Biochemist: The target is a YolD-like family protein from the Terrabacteria group: ELYLQIKEDEKLCPMPILEQDELESIQYIIMDSARCDYAITVTWWQPVKEDLGKTCSMWGVVKWIDQNGRRIKLVNDEESQWIPMDRIVEVRA

The starting binder is: NSAIMDWDDFLISWILYNHAFERAGVSPRNPERQFYEFLKSGMTAEDFEEVVEEVSRRLGMSVEEARRRVEEQRQRLIEFFRRR

Predicted structure:
Amino acid sequence: ELYLQIKEDEKLCPMPILEQDELESIQYIIMDSARCDYAITVTWWQPVKEDLGKTCSMWGVVKWIDQNGRRIKLVNDEESQWIPMDRIVEVRA
Amino acid sequence: NSAIMDWDDFLISWILYNHAFERAGVSPRNPERQFYEFLKSGMTAEDFEEVVEEVSRRLGMSVEEARRRVEEQRQRLIEFFRRR
């Protein structure tokens, strides 16, 4: 059990720390995808336990910016996902 | 130089972004340049006050606070695009 717990912890990471320019670039590309209807790859951090978690990625178009939910909706041909905006750590156009 | 995402700042940027493209039609050819030019010199006093009113209404802050926050975010975005 401890060995398995340690292996799971070794796959976890704290939320990546972003610089202001990185944060602003992420926000701009999200706005641009939402308006101009082009796909981007979004990488976000999901908490697992305490301050540790793991990153996930998805390719898609930002179809909705949900003010009340503080999240975006990313959509491709196979799926859609709601991603909390404050968990996004990287975007690639 | 770590940064923490502020949701209200993002929404203000989103409101500014949408106002920048009201006159541009559906798909501007250089949206980054158009947004930057809007922020620098393309926003009339009337445009600015429309953004302020929308921010005040949507984010639930006073008009005075919204005016301050919109101007602060506008300047931050100008500096961000200037450095790119």
């Amino acid at each position: 059990e401890l060995y398995l717990q340690i292996k799971e912890d070794e796959k976890l990471c704290p939320m990546p720390i972003l610089e202001q320019d990185e944060l602003e670039s992420i926000q701009y590309i999200i706005m641009d995808s939402a308006r101009c209807d082009y796909a981007i790859t979004v990488t976000w951090w999901q908490p697992v336990k305490e301050d540790l978690g793991k990153t996930c990625s998805m390719w898609g178009v930002v179809k909705w910016i949900d003010q009340n939910g503080r999240r975006i909706k990313l959509v491709n041909d196979e799926e859609s996902q709601w991603i909390p905006m404050d968990r996004i750590v990287e975007v690639r156009a | 130089n770590s940064a923490i995402m502020d949701w209200d700042d993002f929404l203000i940027s989103w409101i500014l972004y949408n106002h920048a493209f009201e006159r541009a039609g559906v798909s501007p050819r250089n949206p980054e340049r158009q947004f930057y030019e809007f922020l620098k010199s393309g926003m009339t006093a009337e445009d600015f006050e429309e953004v302020v009113e929308e921010v005040s209404r949507r984010l639930g802050m006073s008009v005075e606070e919204a005016r301050r926050r919109v101007e602060e975010q506008r300047q931050r975005l100008i500096e961000f695009f200037r450095r790119r």

Structural biologist: Every structure and binding outcome here is computed, and none is measured.

Biochemist: In the binder's first helix, Y17 lies against target Y28, M31 and R35 and hydrogen-bonds to D32. Is Y17->F a predicted improvement over the starting design?

Structural biologist: Yes, an improvement, and it becomes the template. F17 touches the same residues without the hydrogen bond. The ring seems to be what matters, and the hydroxyl may have cost more to strip of water than its bond repaid.

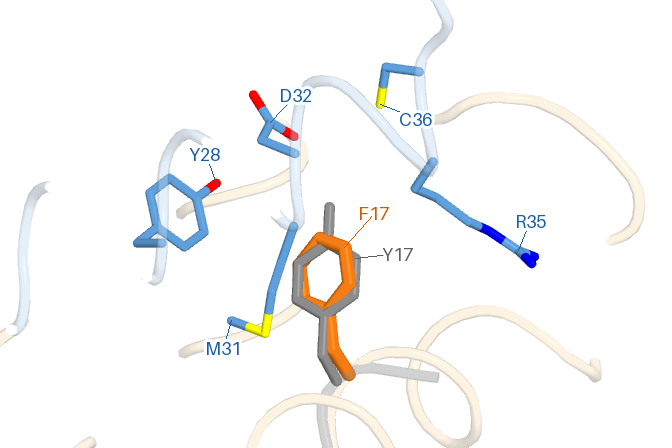
Y17->F near target Y28, M31, D32, R35 and C36, with the old side chain gray, the new one orange and target residues blue. Each close-up shows one of several predicted models, with close polar atoms joined by dashes; a bond that most other predictions lack is treated as absent in the text.

Biochemist: On the same helix, W14 covers target M31, A34 and I65. Is W14->L predicted to bind worse than the template?

Structural biologist: No, they're comparable, so W14 stays. Leucine gives up A34 but still reaches M31 and I65, which apparently provides enough nonpolar contact.

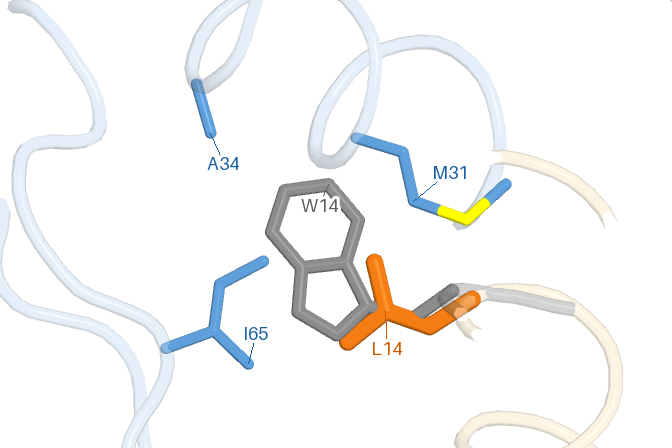
W14->L with target M31, A34 and I65.

Biochemist: L77, in the binder's fourth helix, has no steady contact with the target. Does L77->W improve predicted binding, or is it a liability?

Structural biologist: It improves it, and the template now carries both F17 and W77. Tryptophan reaches target E24, Q27, Y28 and M31. Its broad ring probably fills space along the target helix that leucine leaves open.

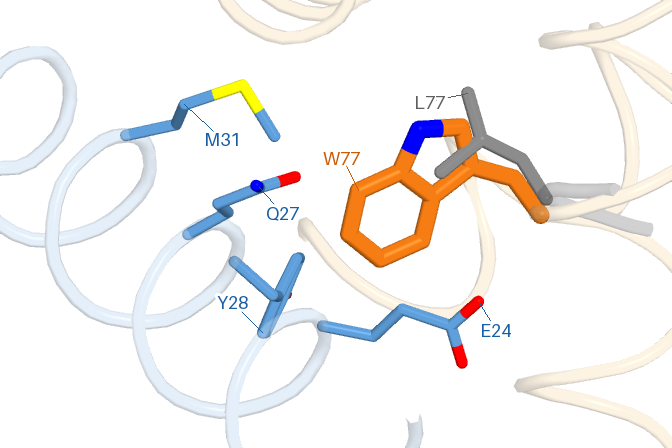
L77->W with target E24, Q27, Y28 and M31.

Biochemist: The binder's C-terminal R84 makes no lasting target contact. Would R84->K be expected to bind less well?

Structural biologist: No, about as well, and the template is unchanged. Lysine keeps the positive charge and doesn't settle on the target either.

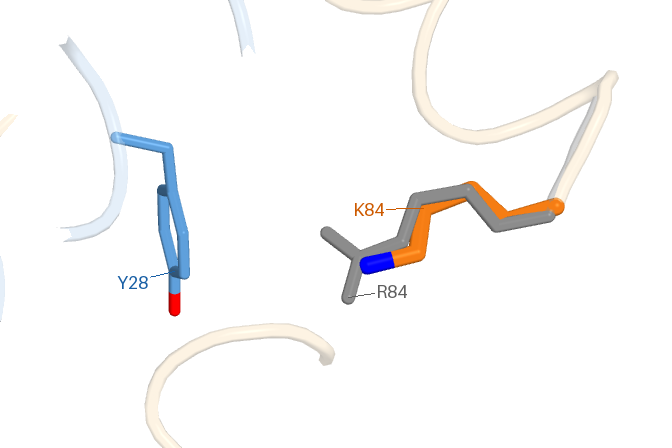
R84->K with target Y28.

Biochemist: F80, in the fourth helix, rests on target E24 and S25. Is F80->Y bad news for predicted binding?

Structural biologist: No, it's neutral, so F80 remains. Tyrosine keeps E24 and loses S25. This polar stretch seems to tolerate a hydroxyl without rewarding it.

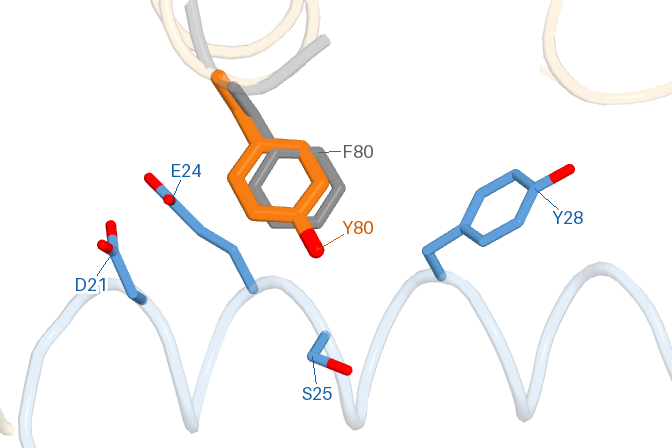
F80->Y with target D21, E24, S25 and Y28.

Biochemist: F10, in the first helix, sits among target Q27, M31, I65 and M85. Is F10->N likely to hurt the interaction?

Structural biologist: Yes, predicted binding falls sharply, and we keep F10. Asparagine hydrogen-bonds to Q27 but loses the rest, and other contacts go too, including binder S13's with target M31. A small polar group probably leaves this hydrophobic patch uncovered.

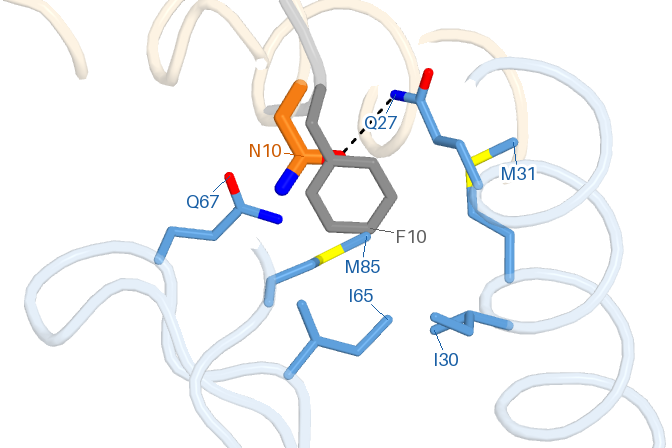
F10->N with target Q27, I30, M31, I65, Q67 and M85.

Biochemist: In the binder's N-terminal loop, A3 makes a backbone-to-backbone hydrogen bond with target L18 and touches Q20 and L23. Is A3->V an improvement in the predictions?

Structural biologist: No, it's on par, and A3 stays. Valine only grazes those residues, which suggests this loop's exact fit contributes little.

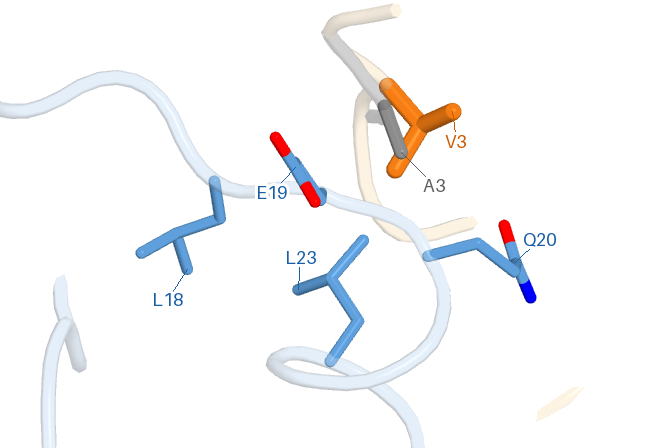
A3->V with target L18, E19, Q20 and L23.

Biochemist: Back to binder F10, among target Q27, M31, I65 and M85. Is F10->M predicted to be worse than the template?

Structural biologist: Yes, much worse, so it isn't adopted. Methionine touches Q27 and M85 but, like asparagine, misses M31 and I65. Being hydrophobic seems insufficient here; the site probably needs the ring's width and rigidity.

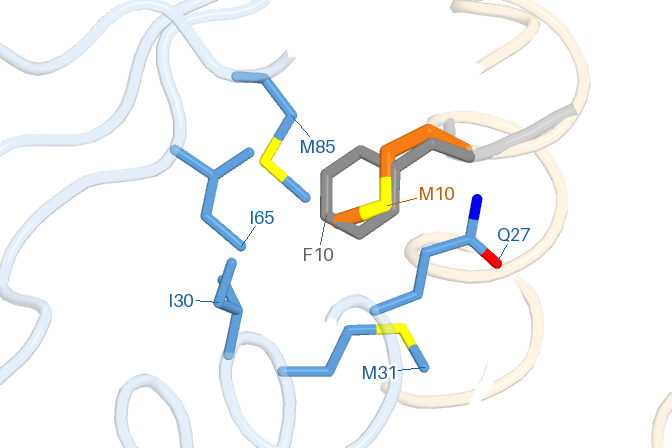
F10->M with target Q27, I30, M31, I65 and M85.

Biochemist: Binder F17 lies against target Y28, M31, D32 and R35. Does F17->P help or harm predicted binding?

Structural biologist: It's a severe liability, and F17 stays. The design has no reliable bound arrangement, so its contacts can't be read. Proline removes the aromatic ring and lacks the backbone NH that a helix uses, so it may distort the main binding helix.

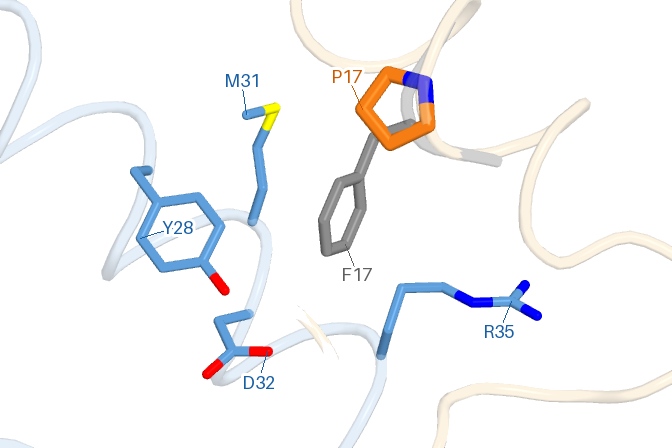
F17->P, laid onto the template's pose, with target Y28, M31, D32 and R35.

Biochemist: S2, in the N-terminal loop, only brushes target I17 and L18. Would S2->L bind less well in the model?

Structural biologist: No, about as well, so we keep S2. Leucine settles against I17, while binder A3 loses its backbone bond to L18 and its contact with Q20. The gains and losses may cancel.

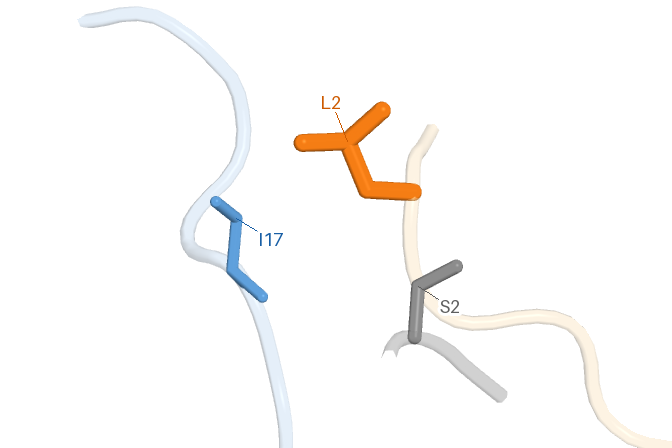
S2->L with target I17, the old binder laid onto the new pose.

Biochemist: L11, in the first helix, leans on target Q67. Is L11->I bad news for binding?

Structural biologist: No, the prediction is neutral, and L11 remains. Isoleucine also meets Q67, so either branching pattern seems to fit.

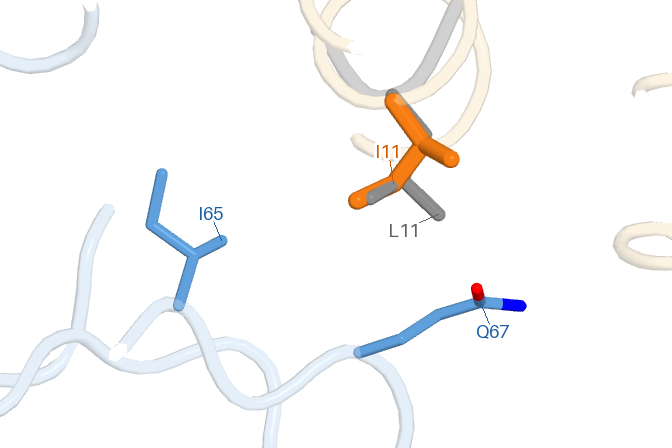
L11->I with target I65 and Q67.

Biochemist: E32, in the binder's second helix, has a hydrogen bond involving backbone with target Y28. Is E32->H likely to hurt the interaction?

Structural biologist: No, predicted binding stays about the same, as does the template. Histidine retains the bond and also rests against Y28. Elsewhere, binder R84 gains a salt bridge with target D21 and a hydrogen bond to S25. The contacts don't explain why these additions bring no benefit.

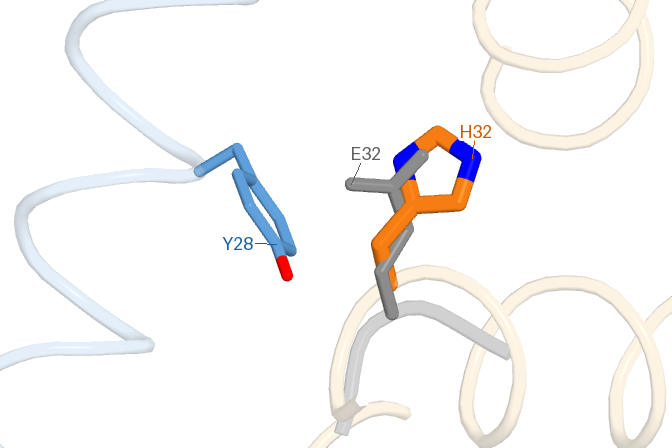
E32->H with target Y28.

Biochemist: The binder's N1 just skims target L18 and E19. Is N1->R a predicted improvement?

Structural biologist: No, it's on par, and N1 stays. Arginine skims those and Q20 without forming a salt bridge to E19, perhaps because the chain end is too mobile.

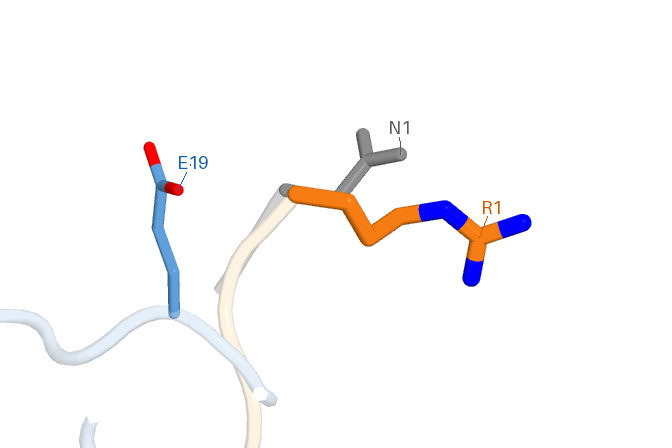
N1->R with target E19.

Biochemist: F81, in the fourth helix, touches target Y28. Is F81->T expected to bind worse?

Structural biologist: No, they're comparable, and the template keeps F81. Threonine makes no steady contact, and binder F35 also leaves Y28. Binder E32 and F80 come to rest against that ring, though, which may compensate.

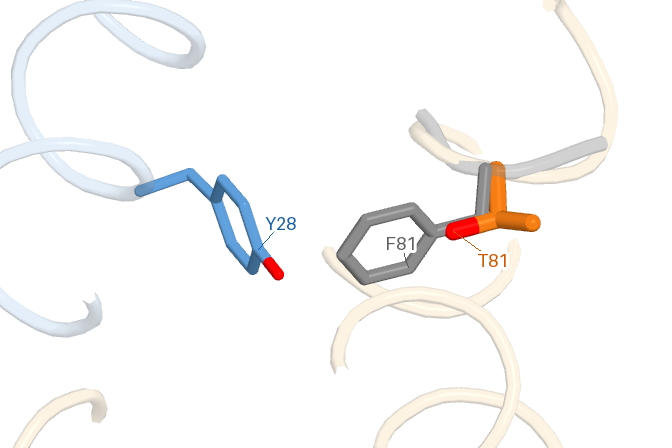
F81->T with target Y28.

Biochemist: Back to binder W14, over target M31, A34 and I65. Does W14->A improve predicted binding, or is it a liability?

Structural biologist: It's a liability, so W14 stays. Alanine touches only M31. Binder W7 picks up I65, but hydrogen bonds from binder N18 to target R35 and binder R58 to target Q67 disappear. Since leucine is tolerated, this position probably needs enough nonpolar bulk to span M31 and I65.

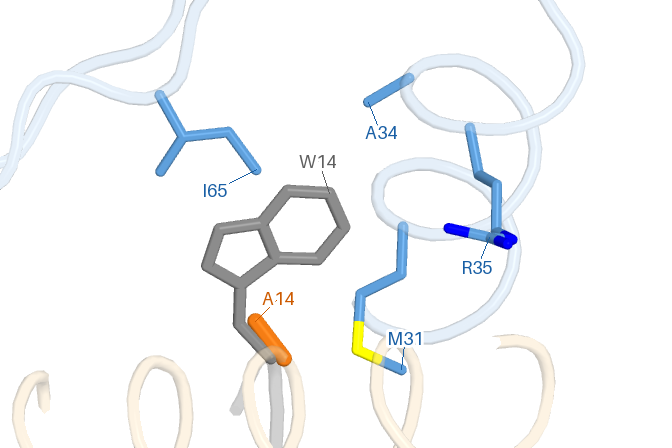
W14->A with target M31, A34, R35 and I65.

Biochemist: S13, in the first helix, sits against target M31. Would S13->D be predicted to bind less well?

Structural biologist: Yes, far less well, and we keep S13. Aspartate still touches M31, so the contacts alone don't explain it. Burying a negative charge beside methionine is plausibly costly, especially on a target helix that already carries acidic residues.

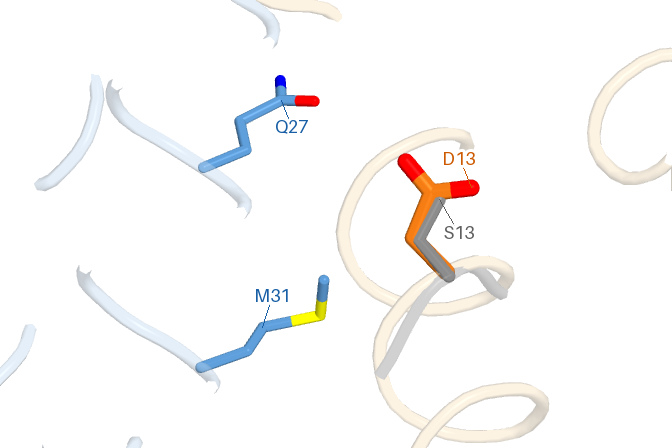
S13->D with target Q27 and M31.

Biochemist: Which design comes out best overall?

Structural biologist: The one carrying Y17->F and L77->W. It is predicted to bind far better than the start, with a confidently modelled interface: NSAIMDWDDFLISWILFNHAFERAGVSPRNPERQFYEFLKSGMTAEDFEEVVEEVSRRLGMSVEEARRRVEEQRQRWIEFFRRR

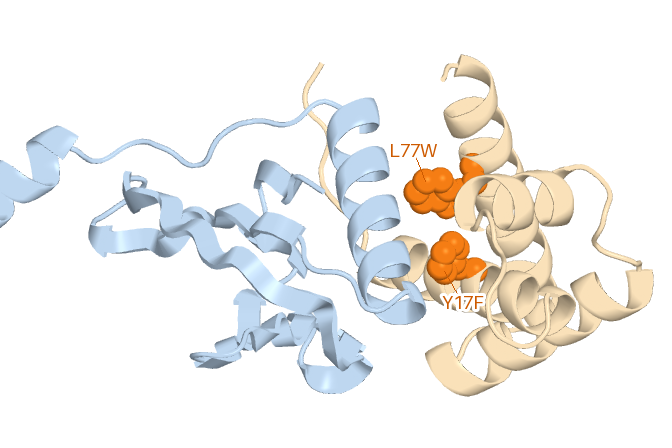
The final complex, with the target pale blue, the binder pale orange and the side chains that differ from the start as orange spheres.

Biochemist: So what does this target want from a binder?

Structural biologist: The predictions favor nonpolar cover around target M31, extending to Y28, I65 and M85. On the binder, that means phenylalanine at 10, a bulky hydrophobic residue such as tryptophan or leucine at 14, phenylalanine over tyrosine at 17, and tryptophan at 77. Position 13 does much better with small, uncharged serine than with aspartate.

Around that core, binder W7 and R58 hydrogen-bond to target Q67, N18 hydrogen-bonds to R35, R76 forms a salt bridge with E24, and R83 does so with D21 and E24, though no substitution tests these directly. The changes tried at the chain ends and at binder positions 11, 32, 80 and 81 make little predicted difference.

The predictions argue against trading the ring at 10 for a small polar or flexible side chain, shrinking 14 to alanine, placing a negative charge at 13, or putting proline into the helix at 17.